User: The target is the DUF2057 domain-containing protein from Ferrimonas balearica.

Target sequence: MKTLTAIAATLTLFASLSQAAEIQLDRNLTLLSHNGEAHTQYGGELDLAAGKQVLELRYNAIFQLSAEDHESVLSPAFYLVFDASDEGQYQLSWPEVNTLSDAKKRAAEPVVTLSNAEGDAIPFELQSHDQLIYQLLLSQTR

Starting minibinder: LRRYLREFRELEREYKNFSEGFREMLREIINFLESIDEKDYTPEDEEILRRYYRIFTAYFEREGFHELIKELLQ

Here is the predicted structure of the unmutated complex.
């Protein structure tokens, strides 16, 4: 017989009290929440506390079809999860897309790069809503 | 015990909104609740079920999901 404990695995989230990091968001990325706090921001700089970060993001590309006409390409929300260091300076970039068709394909499968001020690649996870909920379920322990 | 068996069965009836993995997890929880004797059901089991139920219901509600994130990050 399976126990309820056997259904879950342990995933511990560590929060830091220190603050002094920031991340530069690509102009095509819209922030929808930061660490569970609703916060809408279109690109730009976001202040971060050190420790684990969960950024809820959406790709938004606007294609100008004429002077008075445009079309927006939106992704579903996705979640960037990474650990920010004290005083870390980060840049989150979306690969450049030149056509409406390519933007639609990229929106279906979001891809980003995360780097620091020195250009080093920073480890991160991109997760869907389902994937993040699954991680939350796995983190439940006695 | 009877409360969570009822509640998880209700969630299963809406399983078309869950991924295959979540539906399987719900089934396993329901099977556990259907098979366990009431005398073997502990307060720890109930607390685990309370947490699972909260997370499963948050699947449908953005605000509930955000609350879970805040709690886990603190």
């Amino acid at each position: 017989m399976k126990t309820l404990t056997a259904i879950a695995a342990t995933l511990t989230l560590f929060a830091s009290l220190s603050q002094a990091a920031e991340i530069q968001l690509d102009r095509n990325l819209t922030l929808l929440s930061h660490n569970g706090e609703a916060h809408t921001q279109y690109g730009g700089e976001l202040d971060l506390a050190a420790g684990k970060q969960v950024l809820e993001l959406r790709y938004n590309a606007i294609f100008q079809l004429s002077a008075e006409d445009h079309e927006s390409v939106l992704s579903p929300a996705f979640y960037l999860v990474f650990d920010a260091s004290d005083e870390g300076q980060y840049q989150l970039s979306w690969p450049e897309v030149n056509t409406l068709s390519d933007a639609k394909k990229r929106a279906a499968e979001p891809v980003v790069t995360l780097s620091n001020a020195e250009g080093d690649a920073i480890p991160f996870e991109l997760q869907s809503h389902d994937q993040l909920i699954y991680q939350l379920l796995l983190s439940q322990t006695r | 015990l009877r409360r969570y068996l009822r509640e998880f069965r209700e969630l299963e009836r809406e399983y078309k909104n869950f991924s295959e993995g979540f539906r399987e997890m719900l089934r396993e929880i329901i099977n556990f609740l259907e098979s366990i004797d009431e005398k073997d059901y502990t307060p720890e089991d109930e607390e685990i079920l309370r947490r699972y139920y909260r997370i499963f219901t948050a699947y449908f509600e953005r605000e509930g999901f955000h609350e879970l994130i805040k709690e886990l990050l603190q």

All structures and binding outcomes here are computed, and none comes from an experiment.

Take tryptophan in place of Leu73, a binder residue in helix 4 that rests against the target's Asn35, Lys52 and Val54. Is this variant predicted to be affinity-enhancing, affinity-reducing or neutral?

Model: Affinity-reducing, by prediction, and no reliable binding arrangement emerges. Tryptophan's large ring system may not fit where leucine does. The starting design remains the template, the best design so far.

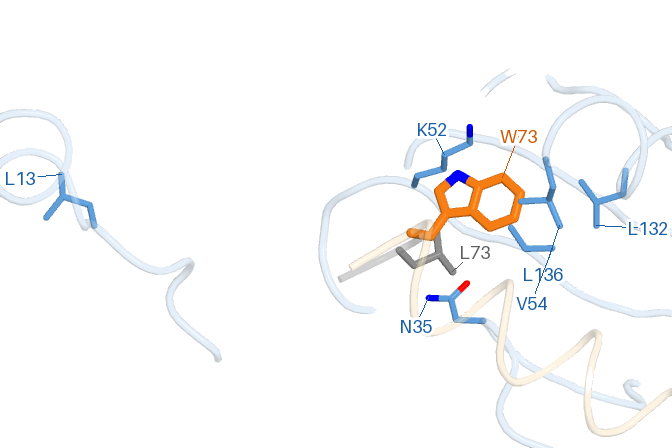
Tryptophan in place of Leu73 near Asn35, Lys52 and Val54, with the old side chain gray, the new one orange and target residues blue. Here and below, any dashes link polar atoms that lie close in one sampled model; only those that persist from model to model count as bonds in the text.

User: Binder Arg62, in helix 4, forms a salt bridge with target Glu56. If tyrosine in place of Arg62 were the only change, would predicted binding stay the same?

Model: No, it would decrease, with the binder's position left uncertain. Tyrosine has no positive charge to pair with the glutamate, a likely reason. Arg62 stays.

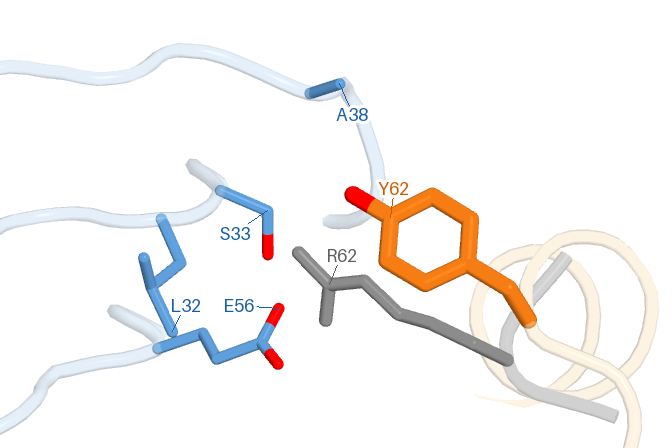
Tyrosine in place of Arg62, with target Ser33, Ala38 and Glu56.

User: Does isoleucine in place of Met25, which touches target Tyr134 and Leu137 from helix 2, make the modelled binder stick better?

Model: Yes, predicted binding improves. Isoleucine meets the same residues, although binder Phe22 loses contact with target Asp130. The contacts alone don't explain the gain; perhaps a less flexible side chain costs less to settle on this hydrophobic patch. This variant becomes the template.

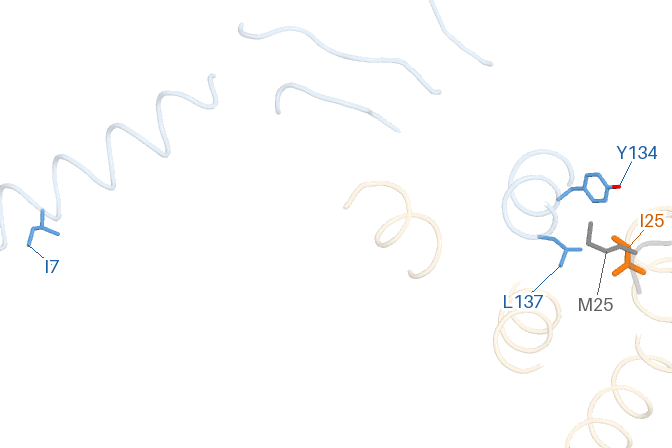
Isoleucine in place of Met25, with target Tyr134 and Leu137.

User: Consider tryptophan in place of Tyr59 together with arginine in place of Lys70. In helix 3, Tyr59 touches target His129, Asp130 and Ile133 and hydrogen-bonds to Asp130. In helix 4, Lys70 lies against target Gly36 and forms a salt bridge with Glu37. Does the pair give better predicted affinity than the template has?

Model: No, poorer predicted affinity, and the complex cannot be modelled with confidence. Tryptophan lacks tyrosine's hydroxyl, while arginine keeps the charge but alters its geometry. Either could be responsible, and neither is kept.

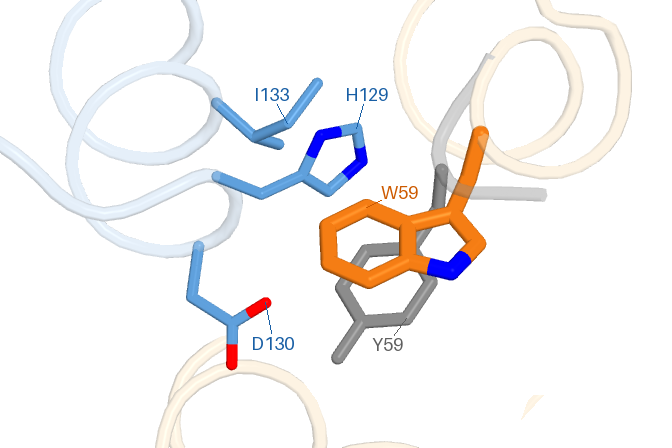
Tryptophan in place of Tyr59, with target His129, Asp130 and Ile133.

User: How would you classify glutamate in place of both Ile25 and Arg51? Ile25 contacts target Tyr134 and Leu137, and Arg51, in helix 3, contacts target Gln140.

Model: Strongly affinity-reducing in the prediction, with no dependable placement of the binder. One replacement puts a charge against a hydrophobic patch and the other reverses a charge, but their effects cannot be separated. The template is unchanged.

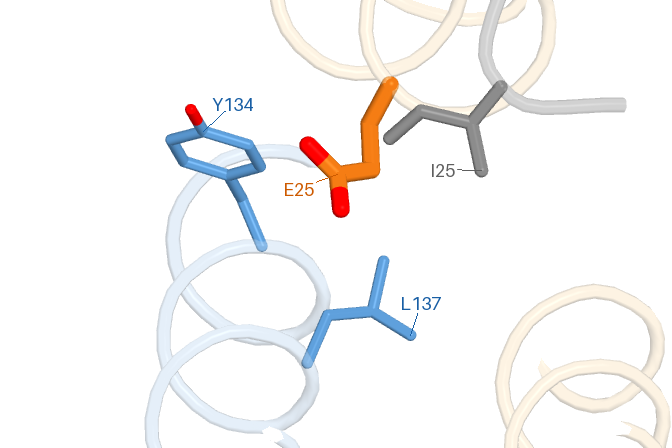
Glutamate in place of Ile25, with target Tyr134 and Leu137.

User: Binder Phe65, in helix 4, nestles against target Tyr79, His129, Leu132 and Ile133. With aspartate in place of Phe65, would computed binding hold steady?

Model: No, it would fall sharply, and no credible bound structure is found. A short, charged side chain probably pays heavily for shedding water in these largely nonpolar surroundings. The variant is dropped.

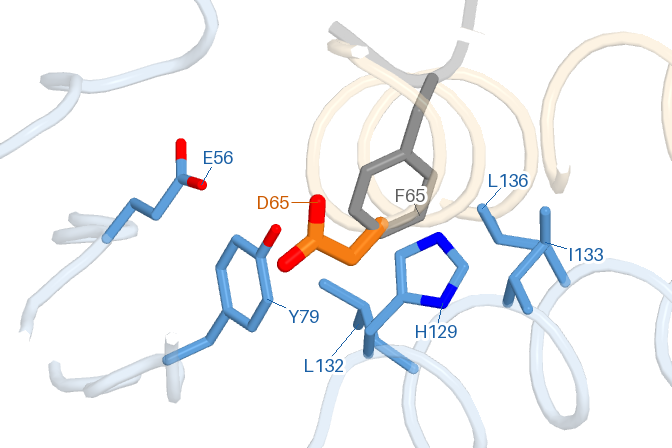
Aspartate in place of Phe65, laid onto the earlier design's pose, with target Tyr79, His129, Leu132 and Ile133.

User: At that same site, does leucine in place of Phe65 make the binder hold on better?

Model: Yes, it improves predicted binding. Leucine touches only target Leu132 and Ile133. Elsewhere, binder Ser19 gains a hydrogen bond to target Asp130 and binder Phe22 regains contact with it, while binder Ile55 and Leu72 lose target Ile133 and Leu136, respectively. A compact hydrophobic side chain may let the binder seat itself more comfortably. Leu65 joins the template.

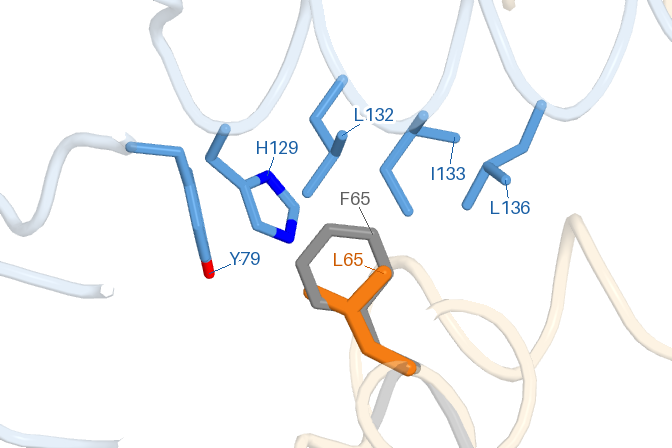
Leucine in place of Phe65, with target Tyr79, His129, Leu132 and Ile133.

User: Binder His66, in helix 4, touches target Gly36 and hydrogen-bonds to Glu56. Does lysine in place of His66 give better expected affinity?

Model: No, the prediction is about equal. Lysine touches target Gly36 and Glu37, trading the Glu56 bond for a salt bridge with Glu37. Binder Arg51, Leu68 and Glu71 make new interactions with target Gln140, but binder Tyr52 loses it, and binder Phe22 and Phe56 lose target Leu137. The gains and losses may cancel, and His66 stays.

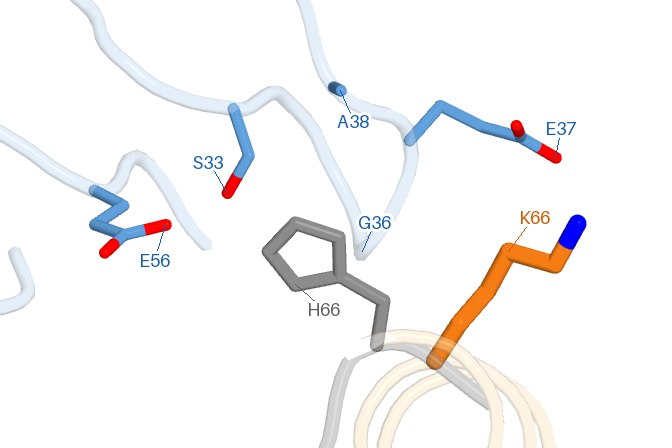
Lysine in place of His66, with target Gly36, Glu37 and Glu56.

User: Classify tyrosine in place of Phe22, a helix 2 residue lying against target Asp130, Ile133, Tyr134 and Leu137.

Model: It is predicted to be affinity-reducing. Tyrosine keeps the hydrophobic contacts and hydrogen-bonds to the backbone of target Asp130 and Tyr134, and binder Leu65 reaches target Tyr79 and His129. However, binder Ser19 loses its bond to Asp130. The new bonds may not repay the cost of burying a hydroxyl. Phe22 is retained.

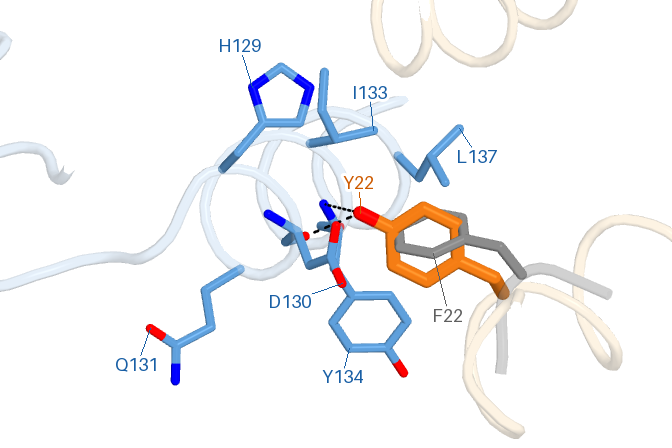
Tyrosine in place of Phe22, with target Asp130, Ile133, Tyr134 and Leu137.

User: Binder Ile69, in helix 4, sits against target Asn35, Gly36, Val54 and Leu132. Would histidine in place of Ile69 leave predicted binding the same?

Model: No, it would decrease greatly, leaving the binding mode unresolved. A flat, polar ring is probably a poor match for a spot lined by valine and leucine. The template keeps Ile69.

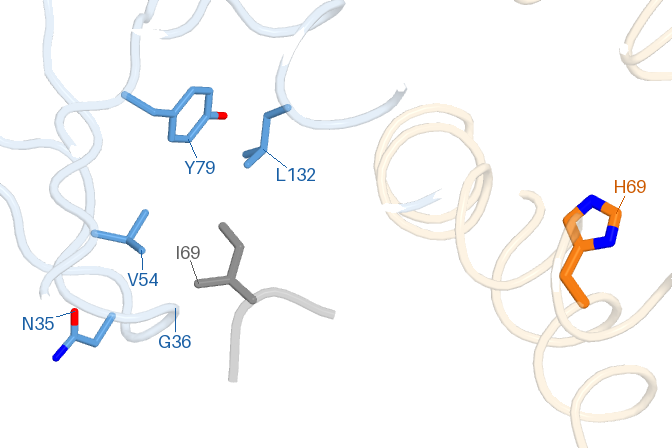
Histidine in place of Ile69, laid onto the earlier design's pose, with target Asn35, Gly36, Val54 and Leu132.

User: Does phenylalanine in place of Leu68, which touches target Leu136 from helix 4, help the binder stick?

Model: No, it makes predicted binding much worse, and the modelled complex is unreliable. Both residues are hydrophobic, so the likelier problem is the ring's size or shape. Leu68 stays.

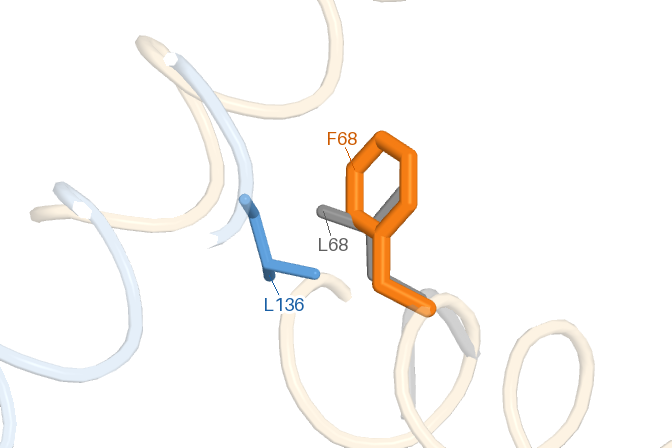
Phenylalanine in place of Leu68, with target Leu136.

User: Binder Tyr59 now contacts target His129, Asp130 and Ile133, with a hydrogen bond to Asp130 and a backbone one to His129. Does isoleucine in place of Tyr59 give better computed affinity?

Model: No, poorer computed affinity. Isoleucine touches only target Ile133. Binder Leu65 picks up target Tyr79, but binder Ser19 loses its Asp130 bond and binder Arg51 loses target Gln140. This position seems to need tyrosine's reach and hydrogen bonding, so the template is unchanged.

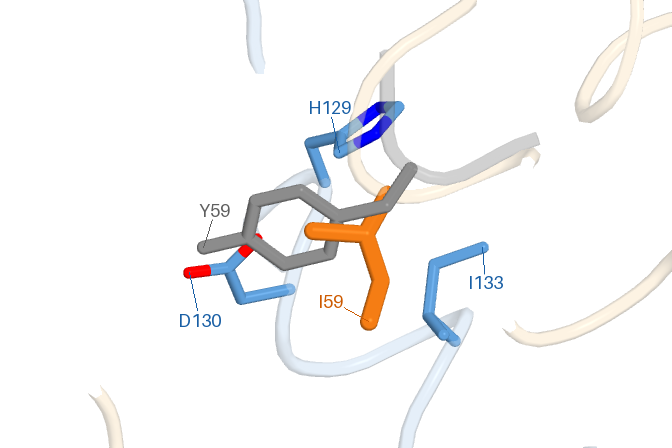
Isoleucine in place of Tyr59, with target His129, Asp130 and Ile133.

User: Which class fits methionine in place of Leu65, whose target partners are Leu132 and Ile133?

Model: Strongly affinity-reducing, according to the prediction. Methionine additionally reaches target Tyr79 and His129, as phenylalanine did, while binder Ser19 loses its Asp130 bond and binder Tyr59 loses target Ile133. A longer side chain may disturb neighbouring interactions, though the contacts don't explain so large a drop. Leu65 stays.

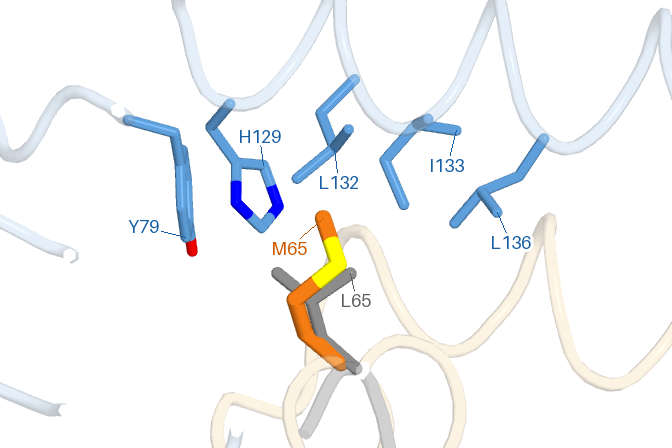
Methionine in place of Leu65, with target Tyr79, His129, Leu132 and Ile133.

User: Binder Gly21, in helix 2, has no steady contact with the target, while Arg51 touches target Gln140. With lysine in place of both, would predicted binding remain the same?

Model: No, it would increase. Lys21 reaches target Tyr134, and Lys51 keeps the Gln140 contact. Lysine's hydrocarbon stretch can lie along an aromatic ring, and it generally steadies a helix better than glycine, but neither replacement can be credited separately. Both enter the template.

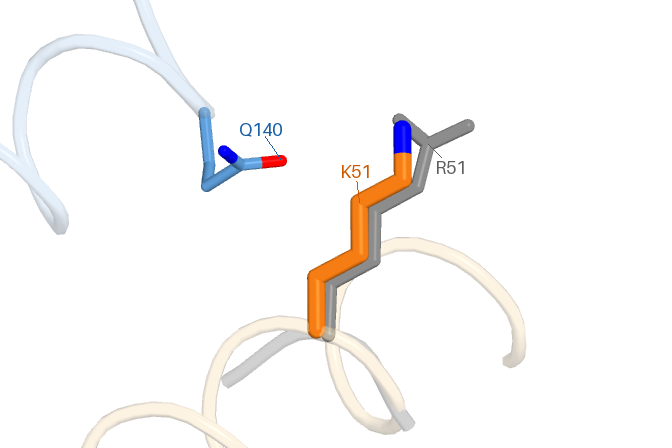
Lysine in place of Arg51, with target Gln140.

User: Take phenylalanine in place of Ser19, the loop residue bonded to target Asp130, plus methionine in place of Ile69, which meets target Asn35, Gly36, Val54 and Leu132. Does this variant stick better?

Model: No, predicted binding is far worse, with no trustworthy docked structure. Phenylalanine cannot supply serine's side-chain hydrogen bond, and methionine lacks isoleucine's branched shape. Either or both may matter, and both are discarded.

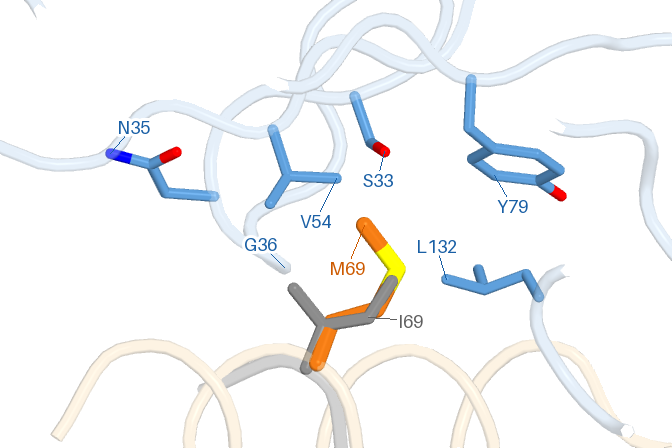
Methionine in place of Ile69, with target Asn35, Gly36, Val54 and Leu132.

User: Does tyrosine in place of Leu72, a helix 4 residue touching target Leu136, give better predicted affinity than the template has?

Model: Yes, better predicted affinity. Tyrosine keeps target Leu136, extends to Ser139 and Lys52, and hydrogen-bonds to Lys52. Binder Lys51 also bonds to the backbone of target Gln140, while binder Ile55, Phe56 and Leu65 lose target Gln140, Leu137 and Leu132, respectively. A ring with a polar tip probably suits this boundary between hydrophobic and polar surface. This becomes the template.

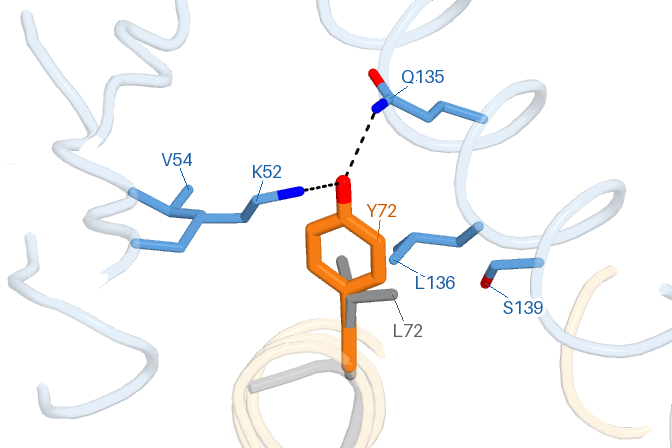
Tyrosine in place of Leu72, with target Lys52, Leu136 and Ser139.

User: Binder Ala58, in helix 3, only grazes target Ile133. How would you classify glycine in place of Ala58?

Model: As strongly affinity-reducing in the model, which cannot place the binder with confidence. So faint a contact hardly explains this; more plausibly, glycine loosens the helix that carries Ile55 and Tyr59. Ala58 stays.

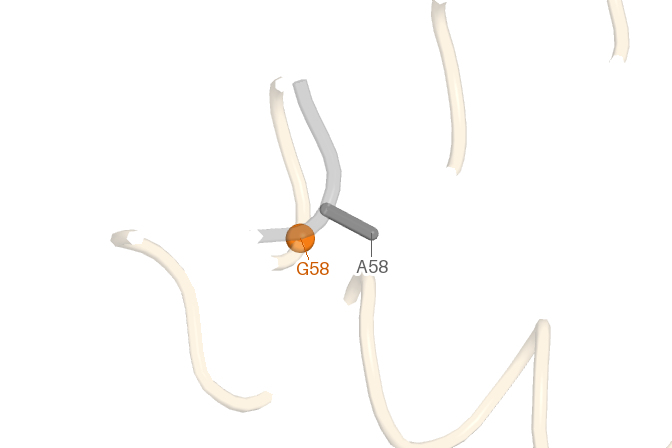
Glycine in place of Ala58, with no target residue close enough to be drawn.

User: Binder Ile55, in helix 3, lies against target Leu136 and Leu137. Would tryptophan in place of Ile55 leave expected binding unchanged?

Model: No, expected binding would drop steeply. Tryptophan touches the same leucines, and binder Lys51 loses its bond to the backbone of target Gln140. The extra bulk may strain the fit, though the contacts say little about the size of the loss. Ile55 is kept.

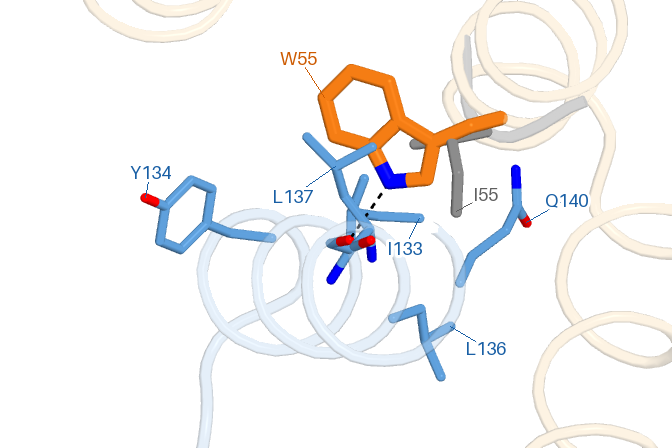
Tryptophan in place of Ile55, with target Leu136, Leu137 and Gln140.

User: Does isoleucine in place of Phe22, now touching target Asp130, Ile133 and Tyr134, make the binder stick better?

Model: No, predicted binding stays roughly where it was. Isoleucine keeps those partners and, along with binder Ile25, reaches target Leu137, while binder Tyr52 and Ile55 gain target Gln140. In exchange, binder Lys51 loses its Gln140 backbone bond, and binder Leu65 and Tyr72 lose target Ile133 and Leu136, respectively. Since tyrosine fared worse here, nonpolar character seems to matter more than a ring. Phe22 remains.

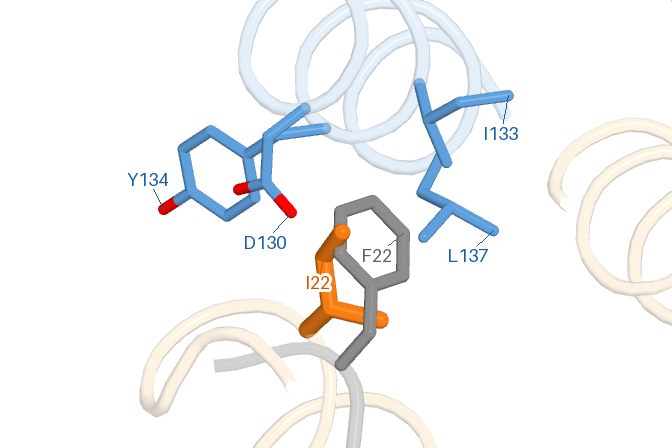
Isoleucine in place of Phe22, with target Asp130, Ile133, Tyr134 and Leu137.

User: Which design is best overall, and what does this target want from a binder?

Model: The best carries Lys21, Ile25, Lys51, Leu65 and Tyr72. It is predicted to bind far better than the starting design, with a confidently modelled interface.

Final sequence: LRRYLREFRELEREYKNFSEKFREILREIINFLESIDEKDYTPEDEEILRKYYRIFTAYFEREGLHELIKEYLQ

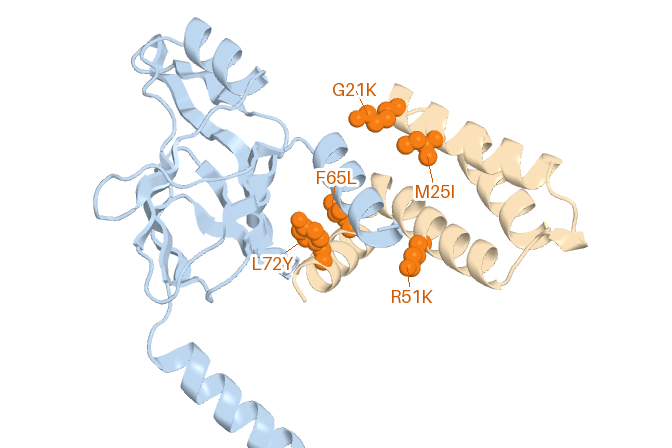
The whole final complex, with the target pale blue, the binder pale orange and side chains that differ from the start as orange spheres.

The predictions favor closely fitted hydrophobic side chains along the target helix bearing Leu132, Ile133, Tyr134, Leu136 and Leu137. On the binder, that means phenylalanine or isoleucine at 22, isoleucine at 25 and 55, and leucine at 65 and 68. Ile69 and Leu73 extend this surface toward target Asn35 and Val54.

Around that core, the favored design pairs binder Ser19 and Tyr59 with target Asp130, Arg62 and His66 with target Glu56, Lys70 with target Glu37, and Tyr72 with target Lys52. Lysine serves about as well at 66. Binder Lys21 and Lys51, supported only as a pair, meet target Tyr134 and Gln140.

The predictions argue against larger rings at binder positions 55, 68 and 73, polar groups at 22, 65 and 69, methionine at 65, and glycine at 58. They also disfavor giving up Arg62's charge or Tyr59's hydrogen bonds. Throughout, a suitable fit appears to matter more than touching additional target residues.